Side-chain changes in a minibinder designed against a Spo0A C-terminal domain protein

The target is the sporulation initiation factor Spo0A C-terminal domain-containing protein.

Target sequence: MIVSELSTQVNDLLRPMGITRNLSAYSILCQCLELVCEQEDRLQAVEKDIYTPIADRRRCEPKAIQSAVRRAAKGAWLTNPEYVQQLAGYPLTGAPSAVQFIEMLYNALVRAA

Starting binder sequence: QSAYEELSRLLSQAPESIISKIIPIFPWILDDDDDDDADLIAADMDWYLRILIRQYKRIKAAQ

Here is the predicted structure of the unmutated complex.
């Protein structure tokens, strides 16, 4: 089933940078990736097409979702910078931005498929 | 011992050479450009603090 395969892929993707299932960041990133997998062009308008739908579901502000993704990206970078650089596929001088992080994770899922 | 208590203890003992290298990492939890949600920050606070503890240990080991 596609849902069970994606769940396993996301867990394997996120765990090496310390983002485990018990974290709020994990579930938020899963929601981001699900939306992008359904419609890739959501990456072109992340506040409207990614953060707002998630924020509505969680009863918070879209900027709070963006900030949670940004904190997760920095936490991942501080935890395992070599792995995050590998996911990017280009040199990083610091933590990726929130949208860069979602895009890198999505690209990694597509490449593994 | 909680991650908050451990980090506080490490920082109280830290020499200036370590403090100057770890201070720039601390702002990542709060971002002045965006509205923050206290509940979302609190939910993952243990993770953030443990990352800071690991950064302290990495900086100290490089001394």
């Amino acid at each position: 089933m596609i849902v069970s395969e994606l769940s396993t892929q996301v867990n394997d993707l996120l765990r090496p940078m310390g983002i485990t299932r018990n974290l709020s960041a994990y579930s938020i990133l899963c929601q981001c990736l699900e939306l992008v997998c359904e419609q890739e062009d959501r990456l072109q308008a992340v506040e409207k097409d990614i953060y707002t739908p998630i924020a509505d579901r969680r009863r918070c502000e879209p900027k709070a979702i963006q900030s949670a993704v940004r904190r997760a990206a920095k936490g991942a970078w501080l935890t395992n910078p070599e792995y995050v650089q590998q996911l990017a596929g280009y040199p990083l001088t610091g933590a990726p931005s929130a949208v860069q992080f979602i895009e890198m994770l999505y690209n990694a899922l597509v490449r593994a498929a | 011992q909680s991650a908050y208590e451990e980090l506080s203890r490490l920082l109280s003992q830290a020499p200036e050479s370590i403090i100057s290298k770890i201070i720039p990492i601390f702002p990542w939890i709060l971002d002045d450009d965006d509205d923050d949600d206290a509940d979302l920050i609190a939910a993952d606070m243990d993770w953030y603090l443990r990352i800071l503890i690991r950064q302290y240990k990495r900086i100290k080991a490089a001394q």

All structures and outcomes described here are computed, and none has been measured.

The first trial makes the mutation I51M in the binder's third helix, where Ile51 rests against target Gly75 and Leu78. The change is predicted to be deleterious. Methionine keeps Leu78 but loses Gly75, while binder Trp28 shifts from target Arg71 and Gly75 toward Ala95. A long, flexible side chain may fit this helical surface less well than a compact, branched one.

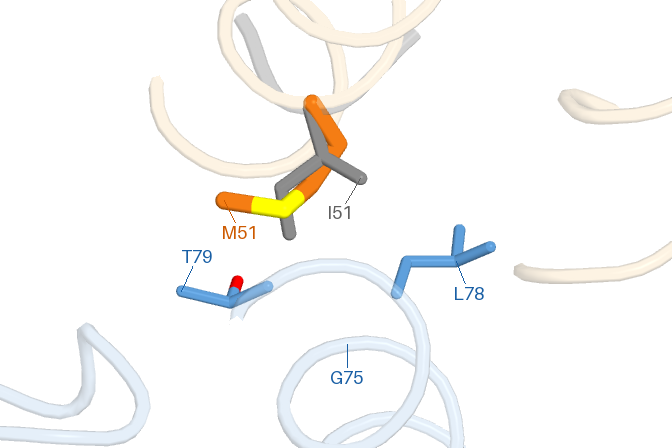
I51M is shown with target Gly75, Leu78 and Thr79, the old side chain in gray, the new one in orange and target residues in blue. Dashes in these pictures mark polar contacts in a single prediction; a bond that most other predictions lack is treated as absent in the text.

Trial 2 combines I41T, D44Y and W47F in the same helix. Ile41 lies against target Arg71, and Asp44 touches target Leu23 and Ser24 while hydrogen bonding to the backbone of Ser24 and Ala25. Trp47 bonds to the backbone of target Gly18 and covers Gly18, Ile19, Leu23, Ala72 and Gly75. The variant comes out far behind in the prediction. It cannot be placed reliably on the target, so the loss cannot be traced to any one mutation.

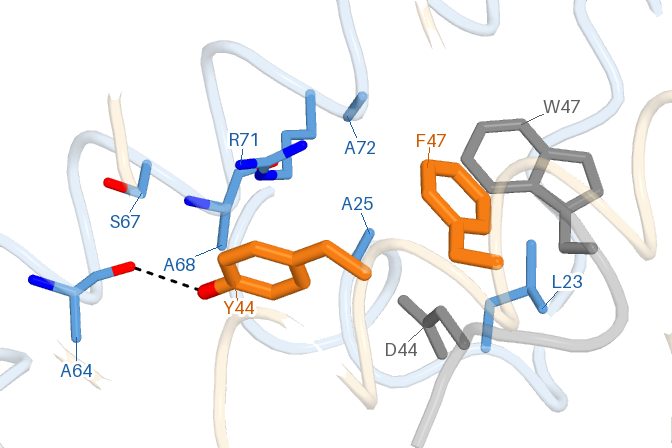
W47F and D44Y are shown with target Leu23, Ala25, Ala68, Arg71 and Ala72.

Trial 3 introduces D34E, D35H and D37N around the start of the third helix. Asp34 grazes target Lys63, Ser67 and Arg70, Asp35 has no lasting contact, and Asp37 brushes target Cys60 and Ala64. The set is predicted to be neutral. Glu34 and His35 stay clear of the target and Asn37 remains marginal, suggesting that these positions contribute little in this design.

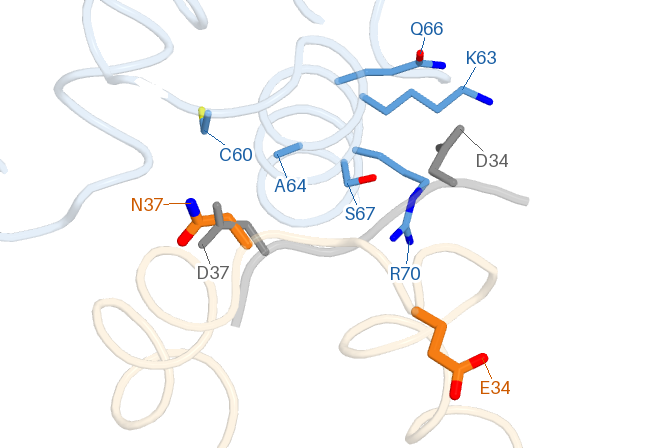
D37N and D34E are shown with target Cys60, Lys63, Ala64, Ser67 and Arg70.

In trial 4, D34S and D35P replace two of those peripheral aspartates, and Q55I replaces a glutamine that touches target Leu78 and hydrogen bonds to its backbone. The modelled interaction is essentially unchanged. Ser34 skims target Glu61, Pro35 makes no stable contact, and Ile55 still meets Leu78. The lost hydrogen bond may be dispensable, or nonpolar contact may offset it.

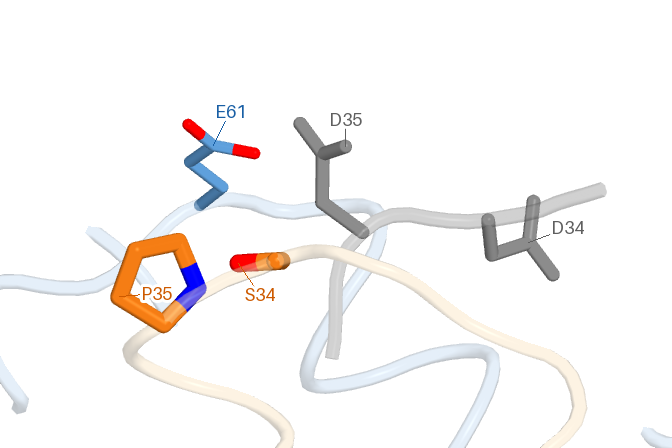
D34S and D35P are shown near target Glu61, with the old binder laid onto the new pose.

Trial 5 makes I41L, I51V and R58N. The isoleucines contact target Arg71 and the Gly75–Leu78 patch, respectively, and Arg58 hydrogen bonds to the backbone of target Leu78 and Thr79. The variant comes out about level in the prediction. Leu41 keeps Arg71, Val51 keeps only Leu78, and Asn58 falls out of contact. Neither the Arg58 bonds nor the contact between position 51 and Gly75 appears essential in this combination.

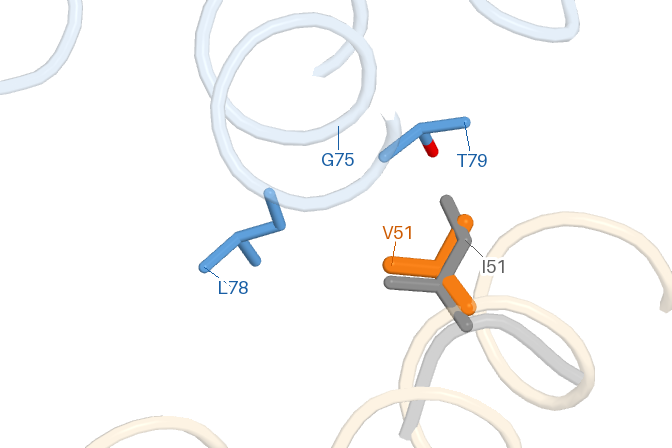
I51V is shown with target Gly75, Leu78 and Thr79.

Trial 6 tests W47N alone, replacing the tryptophan that spans target Gly18, Ile19, Leu23, Ala72 and Gly75. The binder is predicted to bind more weakly. Asn47 reaches only Leu23, and the bond to the Gly18 backbone disappears. Glycine and alanine leave room for a broad ring, and a small polar amide probably cannot fill that space.

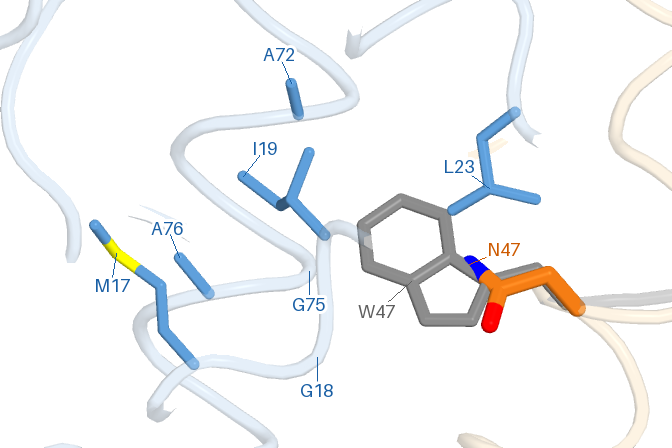
W47N is shown with target Gly18, Ile19, Leu23, Ala72 and Gly75.

Trial 7 moves to the binder's second helix with I29L, at a residue that only grazes target Arg71. The modelled interaction gets stronger, and this variant replaces the starting design as the current lead. Leu29 settles against target Lys74, whose hydrocarbon stem may be easier to reach when the branch sits farther from the backbone. Binder Trp28 gives up Arg71 and Gly75 for a backbone hydrogen bond to Lys74 and contact with target Ala95, and binder Arg54 bonds to target Thr79. The same Trp28 shift accompanies I51M, so it is unlikely to explain the gain alone.

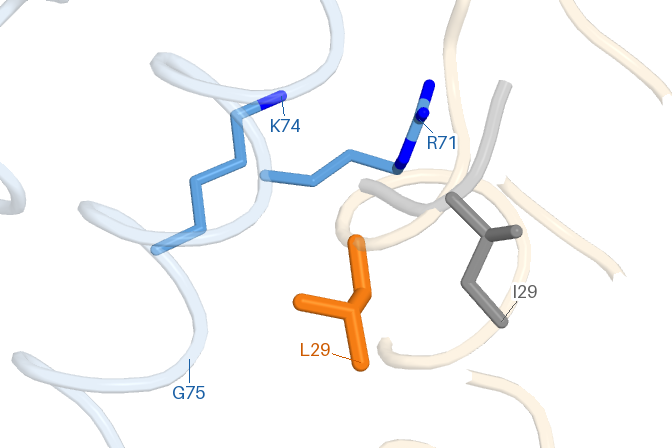
I29L is shown with target Arg71, Lys74 and Gly75.

Trial 8 applies L29I, A43K and Q55Y to the current lead, in which Leu29 meets target Lys74, Ala43 brushes target Ser24, and Gln55 bonds to the backbone of target Leu78. The combination is predicted to be strongly deleterious. Lys43 gains contact with Ser24, but Ile29 returns to skimming Arg71, Tyr55 loses Leu78, and binder Trp28 leaves Ala95. Undoing the earlier gain probably accounts for part of the drop, although the three effects cannot be separated.

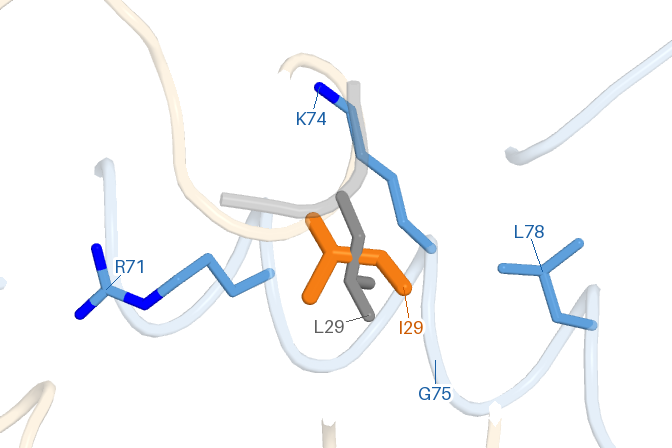
L29I is shown with target Arg71, Lys74, Gly75 and Leu78.

Trial 9 brings together W28D, D33I and W47F. Trp28 lies across target Lys74, Leu78 and Ala95, Asp33 forms a salt bridge with target Lys63, and Trp47 occupies its site beside target Gly18. The variant is predicted to bind much more weakly. Asp28 retains only the backbone bond to Lys74, and Ile33 is out of contact. Phe47 keeps most of the site but loses Ala72 and, lacking a ring NH, the Gly18 bond. The loss of aromatic surface is a plausible cause, though no mutation is isolated.

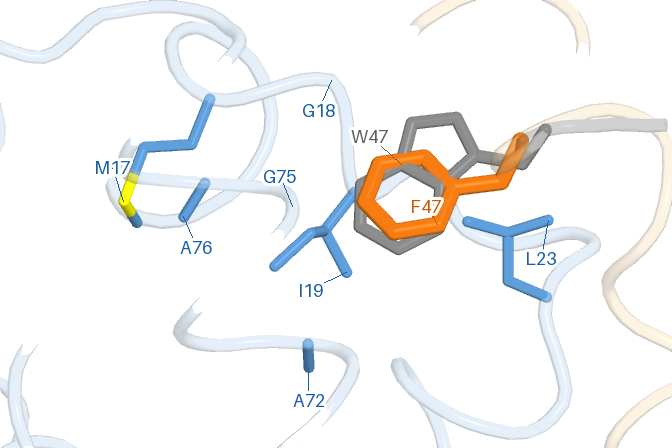
W47F is shown with target Gly18, Ile19, Leu23, Ala72 and Gly75.

Trial 10 removes acidic side chains from the start of the third helix through D36A, D37N and D39P. Asp36 lightly touches target Glu61 and Ala64, Asp37 now rests on Ala64, and Asp39 has no persistent contact. The variant comes out ahead in the prediction and becomes the current lead, with all three mutations carried forward. Ala36 meets Glu61, Asn37 hydrogen bonds to target Ser67, and binder Asp34 gains a salt bridge with target Lys63, while Pro39 stays off the interface. Less repulsion from Glu61 may help, but the credit belongs to the group, especially as D37N is also part of a neutral set in trial 3.

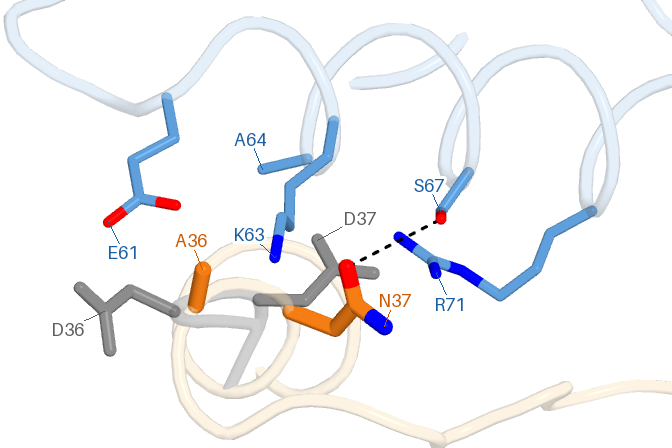
D37N and D36A are shown with target Glu61, Lys63, Ala64 and Ser67.

In trial 11, L40S replaces a leucine nestled against target Ile28 and Ala64. The modelled interaction gets much weaker. Ser40 hydrogen bonds to target Arg71, and binder Asp44 adds a bond to target Ser24, but the leucine's contacts are gone. Polar bonds are apparently a poor exchange for covering this hydrophobic patch.

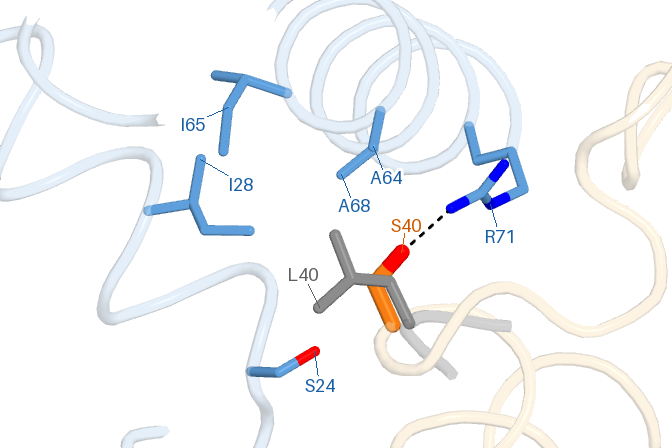
L40S is shown with target Ile28, Ala64, Ile65, Ala68 and Arg71.

Trial 12 makes D33V at a loop residue that has no lasting target contact in the current lead. The mutation is predicted to be neutral. Valine is equally detached, and although binder Asp34 loses its close fit against target Lys63, their salt bridge survives. Position 33 seems to need no charge in this design.

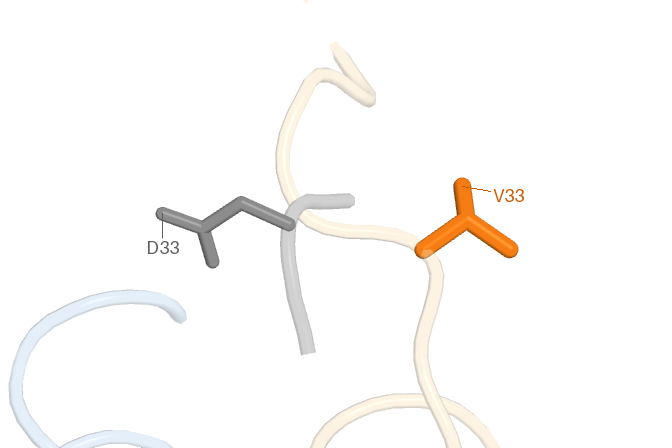
D33V is shown with the old binder laid onto the new pose and no target residue close enough to be drawn.

Trial 13 returns to the isoleucine beside target Gly75 and Leu78 with I51L. The variant comes out behind in the prediction. Leucine touches both residues, and binder Asp44 gains a bond to target Ser24, so the contacts do not explain the result. Since methionine is also unfavorable and valine is tolerated within a set, the site may prefer branching next to the backbone.

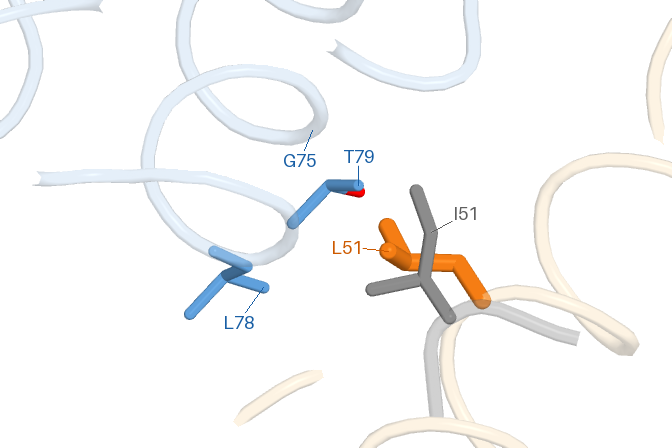
I51L is shown with target Gly75, Leu78 and Thr79.

Trial 14 tests N37L, replacing the asparagine that hydrogen bonds to target Ser67. Binding is predicted to be far weaker. Leu37 lies against target Ala64 instead, and the adjoining binder loop changes partners: Asp31 and Asp34 lose salt bridges to target Arg70 and Lys63, while Asp32 gains one to Arg71. A small polar residue at position 37 may help seat this acidic loop against the target's basic residues.

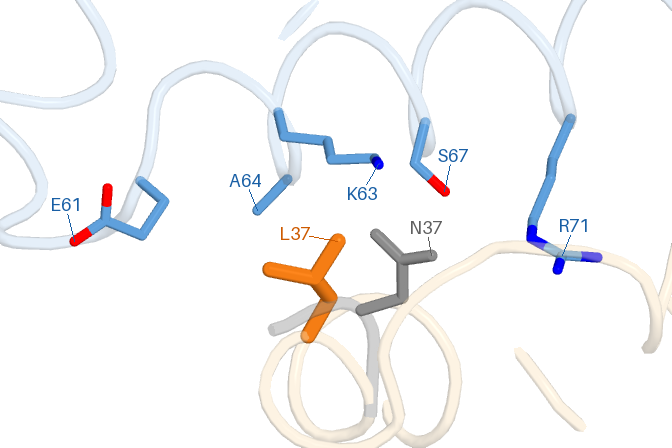
N37L is shown with target Lys63, Ala64, Ser67 and Arg71.

Trial 15 examines D44Y alone, at the aspartate bonded to the backbone of target Ser24 and Ala25. The mutation is predicted to be severely deleterious. As in trial 2, no reliable binding arrangement emerges, so this mutation could suffice to explain that earlier result. Aspartate suits the exposed backbone NH groups at the start of a target helix, whereas tyrosine is probably too bulky and lacks the charge.

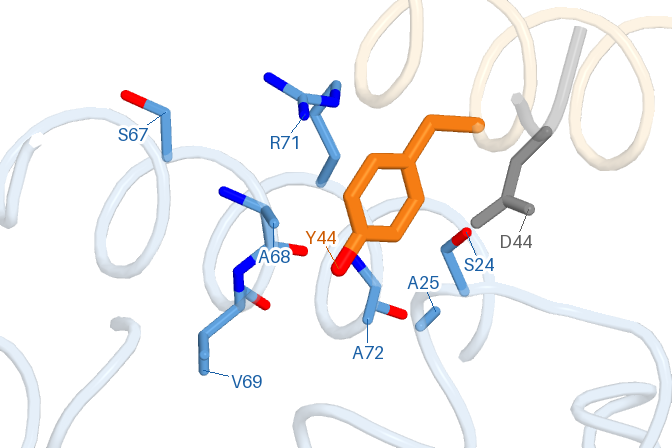
D44Y is shown with target Ser24, Ala25, Ala68 and Arg71, the variant laid onto the earlier design's pose.

Trial 16 combines N37D, A43L and D44E. Asn37 bonds to target Ser67, Ala43 grazes target Ser24, and Asp44 holds the backbone of Ser24 and Ala25. The variant falls far behind in the prediction. The replacements preserve these contacts, and Asp37 even adds a salt bridge to target Arg71, but binder Leu40 loses target Ile28 and binder Asp34 sits less closely against target Lys63. The longer glutamate may displace the helix, though the other mutations could also be responsible.

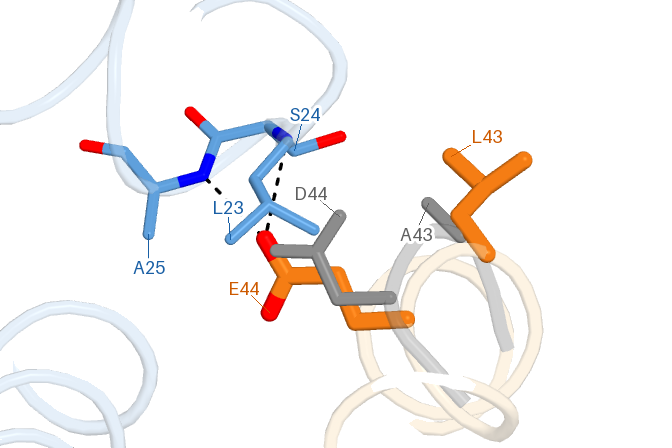
D44E and A43L are shown with target Leu23, Ser24 and Ala25.

In trial 17, D44S shortens the aspartate that engages target Leu23, Ser24 and Ala25. The modelled interaction gets considerably weaker. Serine only brushes Ser24, the backbone bonds vanish, and binder Asn37 loses its bond to target Ser67. Taken with the tyrosine and glutamate variants, this suggests that the site needs both the carboxylate and the particular reach of aspartate.

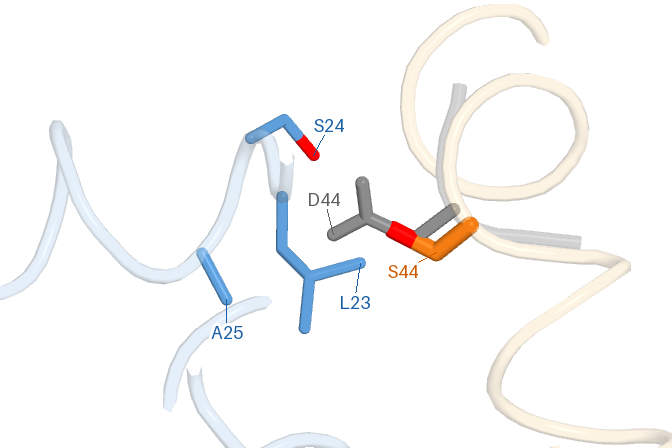
D44S is shown with target Leu23, Ser24 and Ala25.

Trial 18 makes D31A in the binder loop, where Asp31 forms salt bridges with target Arg70 and Lys74. The binder is predicted to bind more weakly. Ala31 has no stable partner, and binder Asp34 and Ala36 ease away from target Lys63 and Glu61. Unlike Asp33, this aspartate appears to supply useful charge pairing.

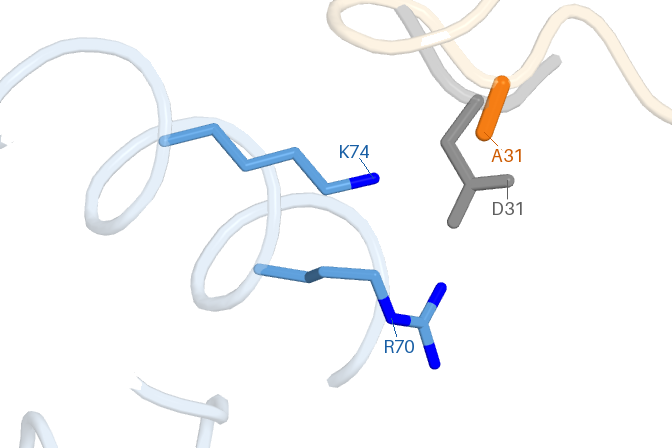
D31A is shown with target Arg70 and Lys74.

Trial 19 introduces A36P, R54M and Q55E. Ala36 touches target Glu61, Arg54 now only skims target Thr79, and Gln55 bonds to the backbone of target Leu78. The set is predicted to be deleterious. Met54 rests on Thr79, but Pro36 loses Glu61 and Glu55 touches Leu78 without the bond. Binder Asn37 and Tyr48 also lose hydrogen bonds to target Ser67 and Arg71. These scattered losses suggest a shift along the helix that cannot be assigned to one mutation.

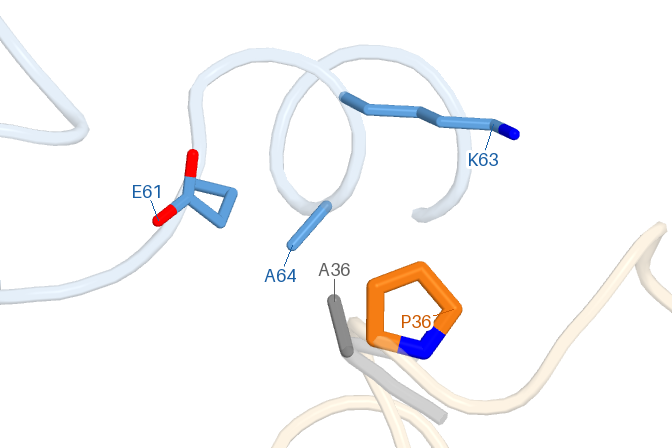
A36P is shown with target Glu61, Lys63 and Ala64.

The best design overall is that of trial 10, which carries I29L, D36A, D37N and D39P. It is predicted to bind more tightly than the starting design, and its interface is modelled with confidence.

Final binder sequence: QSAYEELSRLLSQAPESIISKIIPIFPWLLDDDDDANAPLIAADMDWYLRILIRQYKRIKAAQ

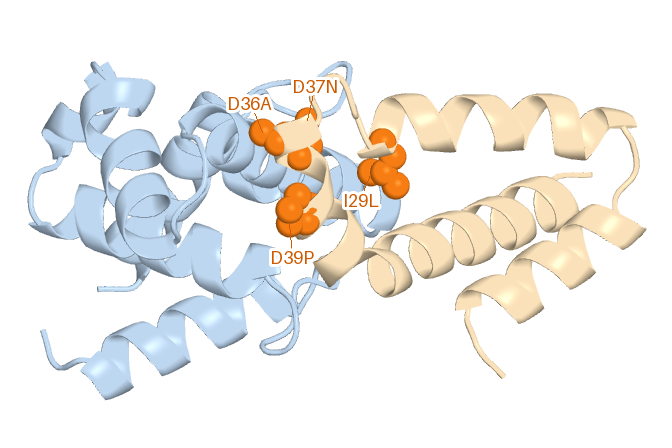
The whole final complex is shown with the target in pale blue, the binder in pale orange and the side chains that differ from the start as orange spheres.

For this target, the predictions favor an interface built around the binder's third helix. Its most sensitive positions are Asp44, which bonds to the backbone of target Ser24 and Ala25, and Leu40, which covers target Ile28 and Ala64, together with Asn37 beside target Ser67. Position 47 favors tryptophan across the surface between target Gly18 and Gly75, and position 51 favors isoleucine, or possibly valine, against target Leu78. Binder Ile41 and Tyr48 meet target Arg71, although neither is tested alone.

Outside that helix, the predictions favor binder Leu29 against target Lys74 and an acidic residue at position 31 to pair with target Arg70 and Lys74. Binder Trp28 is probably worth keeping, as is the combination of Ala36, Asn37 and Pro39, while positions 33 to 35 and 58 appear more forgiving. The changes to avoid are replacing Asp44, placing small polar residues at 40 or 47, using leucine at 37, using leucine or methionine at 51, and removing the charge at 31. In these models, an added hydrogen bond or salt bridge does not make up for disturbing the central contacts.